Client: The target is amidophosphoribosyltransferase from Pseudomonadota, or possibly one domain of it.

Target sequence: MSLATALSPLVDLVLPPRCPGCGVLVEDDLQFCSECWNALRFISDPSCASCGKPFSDGRDADLVCAECLADPPLHDGIKAAVLYDDLSRSIVLKLKHGGKIGLARLIARHLQRHIPQDQADLVLVPVPLHRWRLWRRGFNQSILIARELARPHALAVETDVLRRIRATPPLKGMTRKQRGLAVQGVFAIPKDRRDRIRGKNVLLIDDVYTTGATSRACVRLLKQAGAAKVTIFCWARVLREGDEGADM

Starting minibinder sequence: DDYYSDDYYERARRIINGFLEFVRDLVEEFRNIVRETKDPEIRRKLLEQLFREFIEGFEELLRKLAAL

Predicted complex (target, then binder):
């Protein structure tokens, strides 16, 4: 029995565990209360085998949605824990700006079920921050999530393969085409690091998936470096407005 | 009040190391701009932006150290 285990009841008396969503008392650290748990919009099966969008009307797990059939994505899947809303966004903001870096473990816990059982040649690659964001914040949240996700499986995390070499301009007010052009040339994979990706099943780790412009640029580079597969992992994802209307 | 704990110096060291990482990234981008950007006007604008980022980064270093 470790000393930490023997002292846990005393620590709980002084620093009781609180819900990451709303701050009410809970039984265990990094546990949502029942209200926040029910308010989170967890993504469950059935979902699109390609983009991970939940199906509101069907039940077959291996189906691909009409959008992915019409325009197949370059990635090999999107695995998100929850839909993006005010509550799931608050978790991201607390991680990014509130100094609550332990939330990376919470996020990783909700992504564990998506880790493939066949882990040969599996590598995690976090989406990089630009140097300014890293400097101001002091950490890259995607690296924290990737490390927590890898830890139970002893998986490799490659933090130096994918680099952000330019700042992305503000994307507000841009069309989808303009956003795609704005991220061109933002990322790179140095030539001497491509062997770390060649033939690998890559899990690209980010906190939020929105329009996909950032992840698409990263996926393109990873595929060009010879990745066999690239699956996107994130805490929260935005769906198109029509897709979210069924959940009102 | 004129003695600092080991924890204070460890926090300061982490901040300084973070700044050194920021500067290293700036130096690498400086090298890439010089090597890959042939148009003098575009190169000048990129280097000016890079230098502005350094100044702002240094100001942030001062804010972080002042908050210790």
């Amino acid at each position: 029995m470790s000393l930490a285990t023997a002292l846990s009841p005393l620590v709980d008396l002084v620093l009781p565990p609180r819900c990451p969503g709303c701050g009410v008392l809970v039984e265990d650290d990094l546990q949502f209360c029942s209200e926040c748990w029910n308010a989170l919009r967890f993504i469950s099966d059935p979902s699109c085998a390609s983009c991970g969008k939940p199906f509101s009307d069907g039940r077959d797990a291996d189906l691909v949605c009409a959008e992915c059939l019409a325009d197949p994505p370059l990635h090999d899947g999107i695995k998100a824990a929850v839909l993006y809303d005010d509550l799931s966004r608050s978790i991201v903001l607390k991680l990014k700006h509130g100094g609550k870096i332990g939330l990376a473990r919470l996020i990783a816990r909700h992504l564990q079920r998506h880790i493939p059982q066949d882990q040969a040649d599996l590598v995690l690659v976090p989406v990089p921050l630009h140097r300014w964001r890293l400097w101001r914040r002091g950490f890259n949240q995607s690296i924290l999530i990737a490390r927590e996700l890898a830890r139970p499986h002893a998986l490799a995390v490659e933090t130096d393969v994918l680099r952000r070499i330019r700042a992305t301009p503000p994307l507000k007010g841009m069309t989808r085409k303009q956003r795609g052009l704005a991220v061109q040339g933002v990322f790179a994979i140095p030539k001497d690091r491509r062997d770390r990706i060649r033939g690998k099943n890559v899990l690209l780790i980010d906190d939020v998936y929105t329009t996909g412009a950032t992840s698409r640029a990263c996926v393109r580079l990873l595929k060009q470096a010879g990745a066999a597969k690239v699956t996107i992992f994130c805490w929260a994802r935005v769906l198109r407005e029509g897709d979210e209307g069924a959940d009102m | 009040d004129d003695y600092y704990s080991d924890d204070y110096y460890e926090r300061a060291r982490r901040i300084i190391n973070g700044f050194l990482e920021f500067v290293r990234d700036l130096v690498e981008e400086f090298r890439n701009i010089v090597r890959e950007t042939k148009d003098p006007e575009i190169r000048r604008k990129l280097l000016e932006q890079l230098f502005r980022e350094f100044i702002e980064g240094f100001e942030e270093l001062l804010r972080k150290l002042a908050a210790l």

Consultant: All the structures and outcomes here come from computational predictions of the binding interface, not from measurements.

Client: What happens with Leu26 to Val and Glu60 to Thr in the binder?

Consultant: That design is predicted to bind worse, so the starting sequence stays. Leu26, in the first helix, rests against the target's Arg131, and Glu60, in the second, against its Trp135 and Arg136. Shorter side chains may reach these less well, but no reliable binding position emerges to show it.

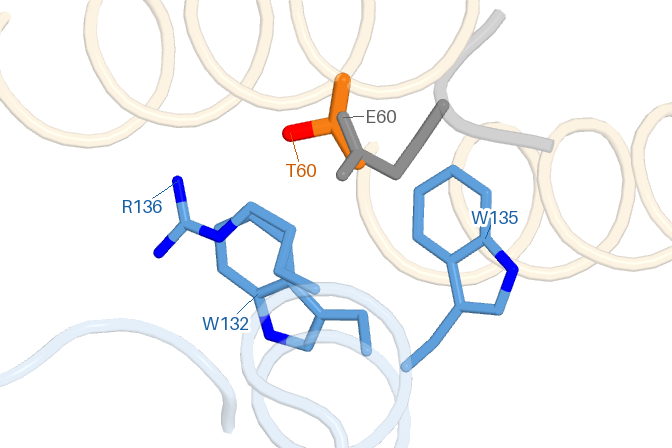
Glu60 to Thr near the target's Trp132, Trp135 and Arg136, with the old side chain gray, the new one orange and target residues blue. Dashes in these pictures mark polar contacts in a single prediction; only those that persist from model to model count as bonds in the text.

Client: And Ile33 to Arg, in the first helix?

Consultant: It is predicted to be helpful, making this the best design so far. Neither side chain touches the target consistently, so the contacts don't explain the gain.

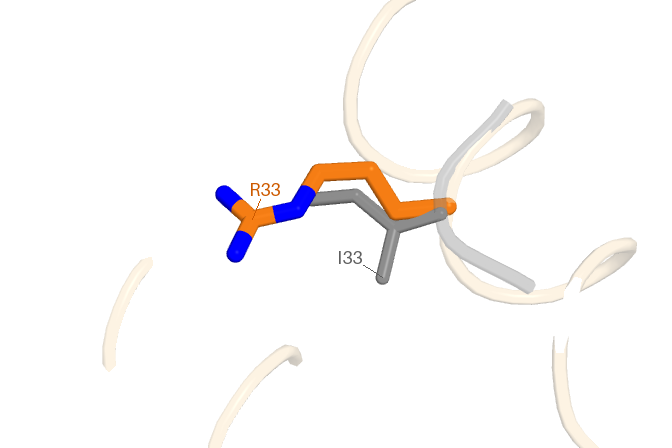
Ile33 to Arg, with no target residue close enough to draw.

Client: What about Leu26 to Ile with Glu53 to Phe?

Consultant: Predicted binding is far worse, and both are dropped. The binder has no dependable placement. Glu53, in the second helix, forms a salt bridge with the target's Arg131 and a hydrogen bond with its Trp132. Phenylalanine can make neither, a plausible cost, though isoleucine may also sit badly against Arg131.

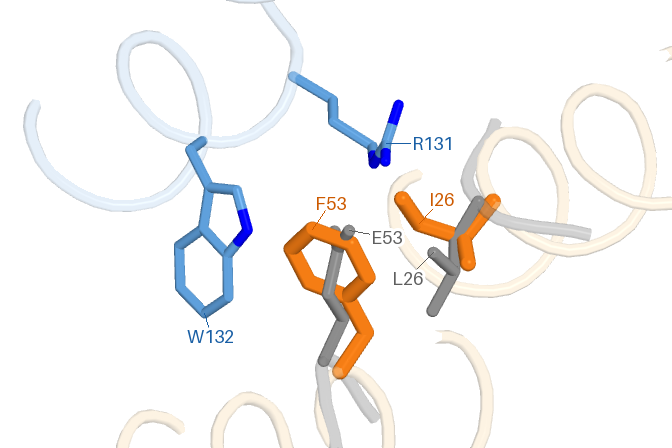
Glu53 to Phe and Leu26 to Ile, overlaid on the earlier pose beside the target's Arg131 and Trp132.

Client: How do Phe19 to Tyr and Gly57 to Val fare?

Consultant: They give a much poorer predicted binder, with an uncertain pose, and are discarded. The originals meet the target's Trp135 from different helices, Phe19 with its ring and Gly57 through a backbone hydrogen bond. Where the backbone comes that close, valine may not fit, but tyrosine's added hydroxyl could also contribute.

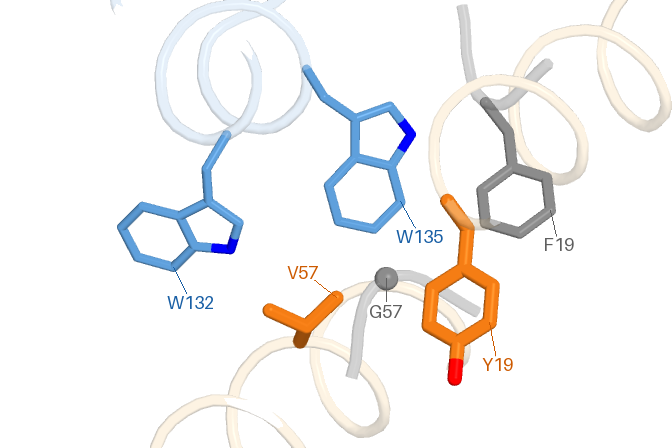
Gly57 to Val and Phe19 to Tyr near the target's Trp132 and Trp135.

Client: Suppose Leu26 to Ile is paired with Lys64 to Phe?

Consultant: This is predicted to bind far worse than the best design so far, so neither stays. No convincing complex forms. Lys64, late in the second helix, lies along the target's Trp135 and Arg136 and hydrogen-bonds to their backbone, which a phenyl ring cannot do. Still, both designs containing Ile26 fare badly, so Phe64 cannot take all the blame.

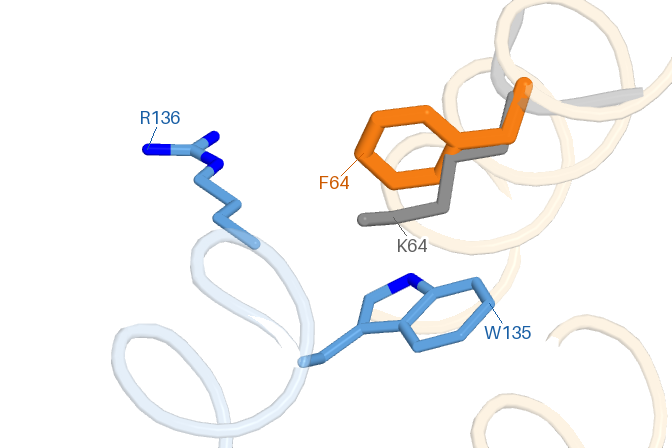
Lys64 to Phe, overlaid on the earlier pose beside the target's Trp135 and Arg136.

Client: What does Glu29 to Asp do in the first helix?

Consultant: It yields a better predicted binder and is carried forward. Aspartate keeps glutamate's salt bridge to the target's Arg131 and also nestles against that residue as the binder shifts. Holding the same charge on a shorter side chain seems to allow a snugger fit.

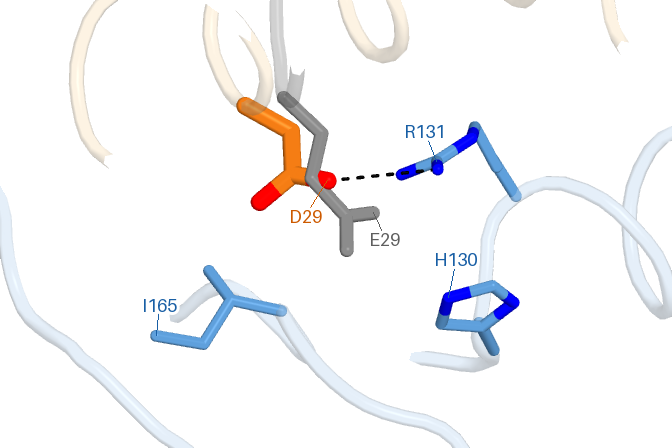
Glu29 to Asp with the target's His130, Arg131 and Ile165.

Client: And Phe22 to Val?

Consultant: That is predicted to be very harmful, so Phe22 remains. Its ring, in the middle of the first helix, contacts the target's Arg131, Trp132 and Trp135 together. Valine is probably too small to span them, and the binder no longer has a well-defined position.

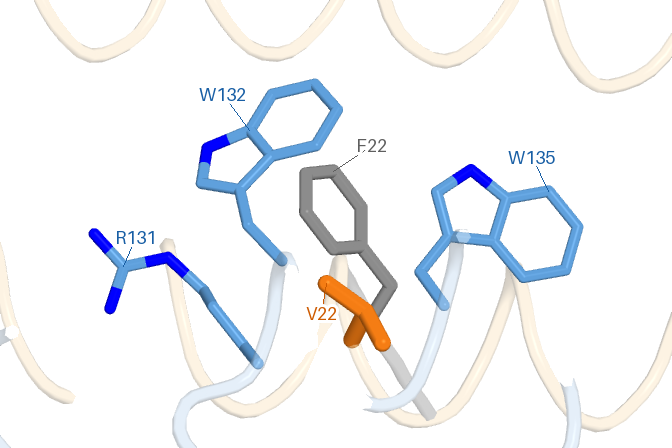
Phe22 to Val, overlaid on the earlier pose among the target's Arg131, Trp132 and Trp135.

Client: How about Glu21 to Arg with Leu26 to Thr?

Consultant: The design is predicted to bind better, and both are kept. Glu21 has no lasting contact, whereas Arg21 leans on the target's Leu134 and pairs with its Asp160, despite the positive Arg163 nearby. Thr26 retains leucine's contact with Arg131 and adds a hydrogen bond, which valine and isoleucine cannot offer. Either gain may offset the loss of the binder's Asp25 salt bridge to Arg131 and its Glu53 hydrogen bond to Trp132.

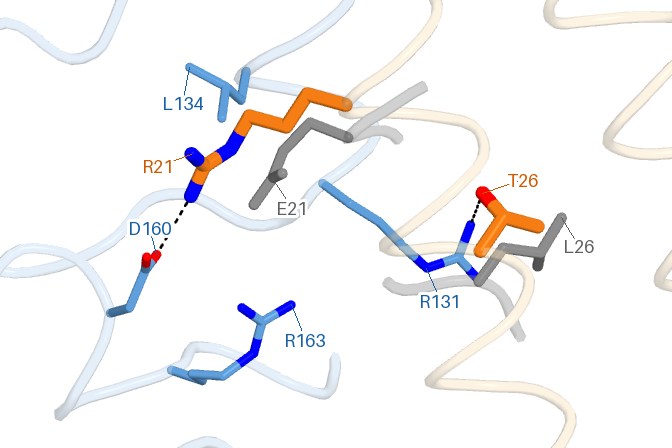
Glu21 to Arg and Leu26 to Thr with the target's Arg131, Leu134, Asp160 and Arg163.

Client: What comes of Gly18 to Met and Glu60 to Leu?

Consultant: Together they are predicted to be helpful, giving a new best design so far. Gly18 only grazes the target's Trp135, while methionine covers both Leu134 and Trp135. Leu60 touches Trp135 and Arg136, where glutamate by now reaches only Trp135. The binder's Ile15 also joins in at Trp135, and Glu53 regains its hydrogen bond. Burying more of this hydrophobic patch is a likely benefit, though neither mutation is isolated.

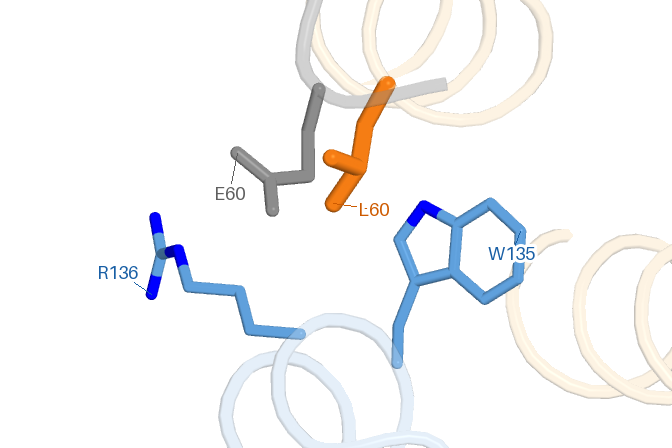
Glu60 to Leu beside the target's Trp135 and Arg136.

Client: What about Arg11 to Lys, Arg21 to Ser and Asp29 to Glu?

Consultant: The combination is a poorer predicted binder and is set aside. Position 11 has no stable contact either way. Serine gives up Arg21's hold on the target's Leu134, Asp160 and Thr159 backbone. Glu29 keeps the Arg131 salt bridge but trades close packing there for a hydrogen bond to His130. The binder's Arg24 and Glu28 also lose salt bridges to Asp160 and Arg193. New contacts, including one from its Glu36 to Arg166, apparently don't compensate.

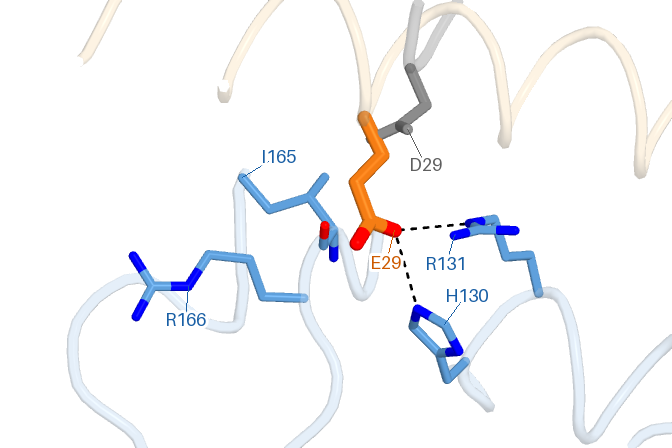
Asp29 to Glu with the target's His130, Arg131, Ile165 and Arg166.

Client: And Asp25 to His, in the first helix?

Consultant: It is predicted to be harmless but no improvement, so Asp25 stays. Aspartate touches the target's Arg131 and now forms a salt bridge with Arg163. Histidine lies against both arginines and hydrogen-bonds to Asp160 and Arg163. That looks like an even trade, suggesting this position needn't be charged.

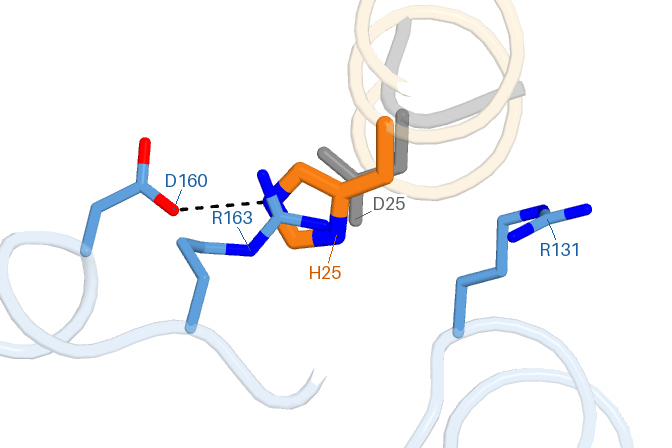
Asp25 to His with the target's Arg131, Asp160 and Arg163.

Client: How does Tyr3 to Gly with Asp29 to Glu do?

Consultant: It is predicted to bind worse, and neither is adopted. Position 3 has no regular target contact with either residue. Glu29 merely brushes the target's Arg131 and Ile165, losing aspartate's salt bridge. Glycine could weaken the helix, but the result fits the earlier preference for Asp29.

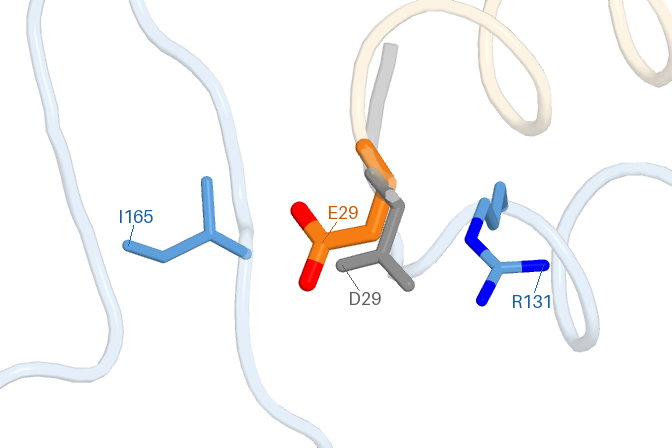
Asp29 to Glu near the target's Arg131 and Ile165.

Client: What if Glu28 goes to Lys?

Consultant: The mutation is predicted to be harmful, so Glu28 is retained. From the first helix, glutamate bridges to the target's loop residues Arg163 and Arg193. Lysine loses those pairings and puts a positive charge beside Arg163, probably turning attraction into repulsion. The binder's Arg24 also loses Asp160, and its Glu56 leaves Trp132.

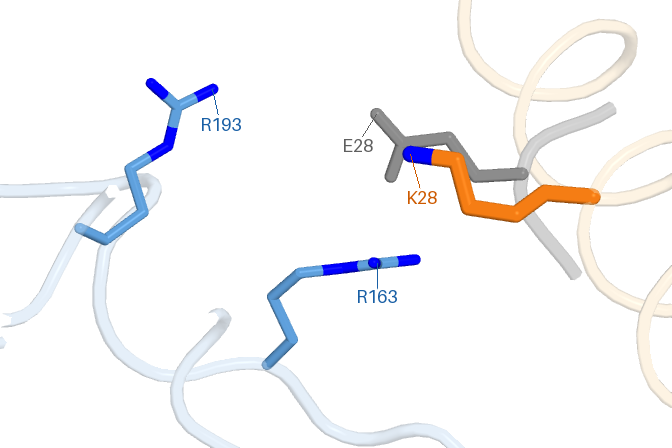
Glu28 to Lys with the target's Arg163 and Arg193.

Client: And Phe22 to Leu?

Consultant: That makes a far poorer predicted binder, and the best design so far stands. Leucine still touches the target's Arg131, Trp132 and Trp135, but the pose moves. The binder's Phe19 and Val23 come against Trp132, while Met18 and Arg21 leave Leu134 and Arg24 parts from Asp160. Taken with the valine result, this suggests the broad, flat ring sets how the whole helix sits.

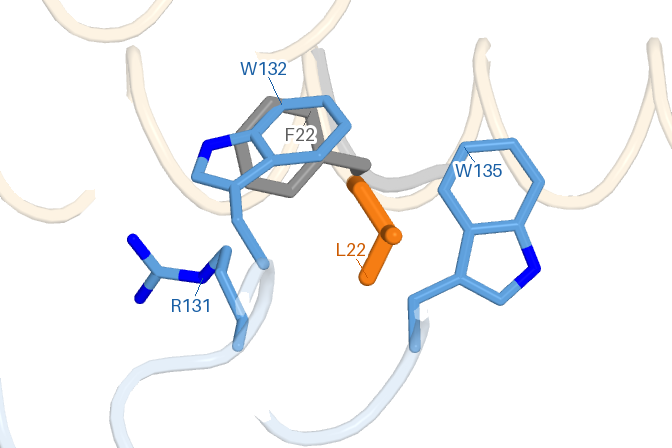
Phe22 to Leu with the target's Arg131, Trp132 and Trp135, the old binder overlaid on the new pose.

Client: What about Phe19 to His and Leu60 to Ile?

Consultant: The pair is predicted to bind much worse and is rejected. His19 still meets the target's Trp135, but with a smaller, more polar ring. Ile60 keeps Trp135 and swaps Arg136 for Trp132. The binder's Glu53 loses its hydrogen bond, and its Arg33 approaches the like-charged Arg131. Isoleucine, like threonine earlier, branches near the backbone and may suit this helical position poorly, though neither is tried alone.

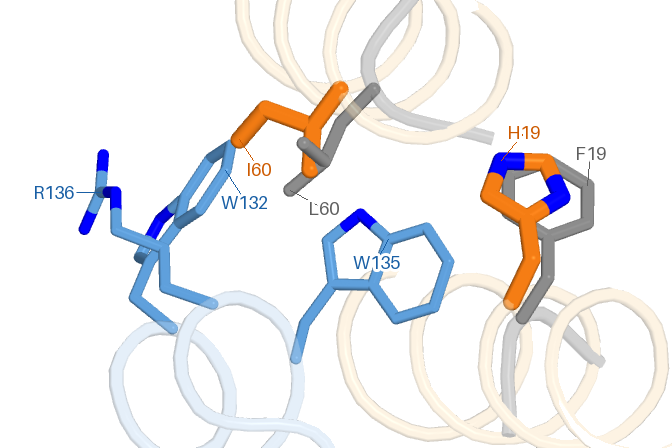
Leu60 to Ile and Phe19 to His with the target's Trp132, Trp135 and Arg136.

Client: What do Met18 to Val, Asn32 to Arg and Gly57 to Ala do?

Consultant: They make a better predicted binder, and all are carried forward. Val18 keeps methionine's contacts with the target's Leu134 and Trp135 and adds Gly138. Arg32 reaches Ile165, where asparagine has no firm contact. Ala57 preserves the backbone hydrogen bond to Trp135 and sets a methyl against Trp132, so there seems to be room for a little more than glycine. The binder's Glu56 gains a salt bridge to Arg136, while Glu53 loses its hydrogen bond. The credit cannot be divided among the mutations.

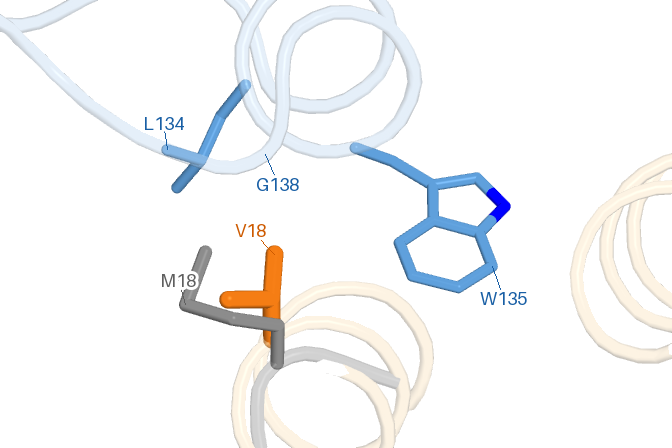
Met18 to Val with the target's Leu134, Trp135 and Gly138.

Client: And Glu28 to Asp?

Consultant: It is predicted to be about neutral, so Glu28 stays. The shorter acid keeps the target's Arg163 but misses Arg193, and the binder's Asp25 loses its own bridge to Arg163. Given the lysine result, charge seems to matter more here than length.

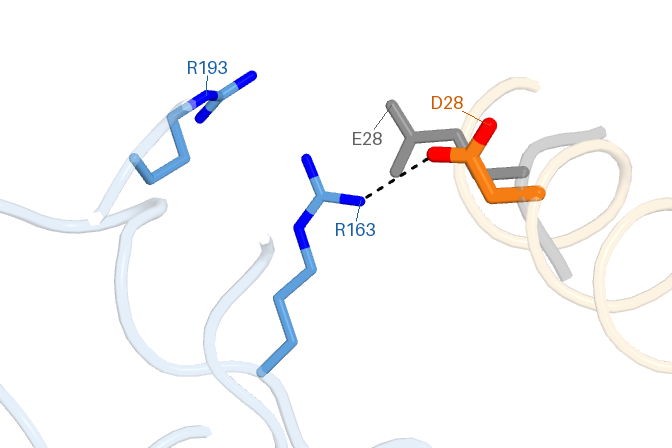
Glu28 to Asp with the target's Arg163 and Arg193.

Client: How do Glu56 to Tyr and Ala57 to Phe fare?

Consultant: They are predicted to be severely harmful and are left out. No trustworthy pose emerges. Glu56 rests on the target's Trp132 and pairs with Arg136, a salt bridge tyrosine cannot make. Phe57 probably crowds the narrow space by Trp132 and Trp135, as valine may, although each comes with another mutation.

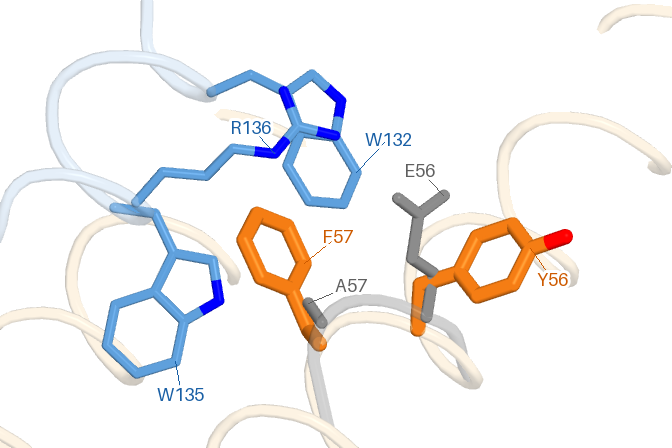
Glu56 to Tyr and Ala57 to Phe, overlaid on the earlier pose beside the target's Trp132, Trp135 and Arg136.

Client: Which design is best overall?

Consultant: The one combining Val18, Arg21, Thr26, Asp29, Arg32, Arg33, Ala57 and Leu60. It is predicted to bind far better than the start, with a confidently modelled interface.

Final sequence: DDYYSDDYYERARRIINVFLRFVRDTVEDFRRRVRETKDPEIRRKLLEQLFREFIEAFELLLRKLAAL

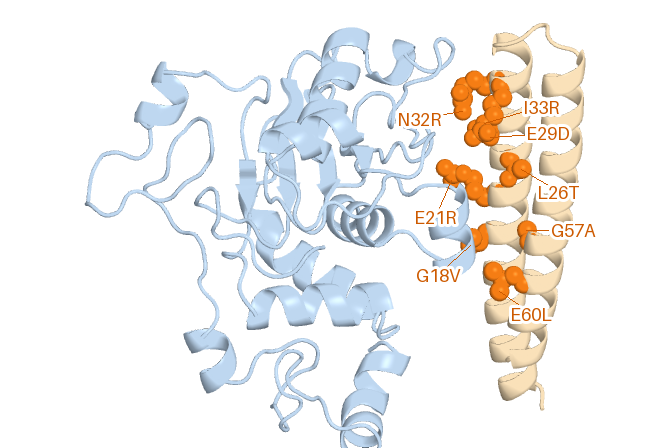
The final complex, with the target pale blue, the binder pale orange and side chains that differ from the start as orange spheres.

Client: So what does this target want from a binder?

Consultant: The predictions favor a hydrophobic cover for the target's helical Trp132, Leu134 and Trp135. The binder's Phe22 anchors it, supported by Ile15, Val18, Phe19, Leu60 and Leu61, with a small residue at 57 and Lys64 bonding to the target's backbone.

Around that core, they favor acids facing the target's arginines: Asp29 and Glu53 at Arg131, Glu or Asp at 28 near Arg163, and Glu56 at Arg136. Thr26 supplies a hydrogen bond to Arg131, Arg21 and Arg24 pair with the target's Asp160, and Arg32 rests on its Ile165. Position 25 accepts Asp or His.

The clearest things they disfavor are a smaller aliphatic residue at 22, lysine at 28 and the longer acid at 29. Less certainly, since these mutations come in combinations, they argue against bulk at 57, polar rings at 19, Val or Ile at 26, Thr or Ile at 60, and aromatics replacing the charged residues at 53, 56 and 64.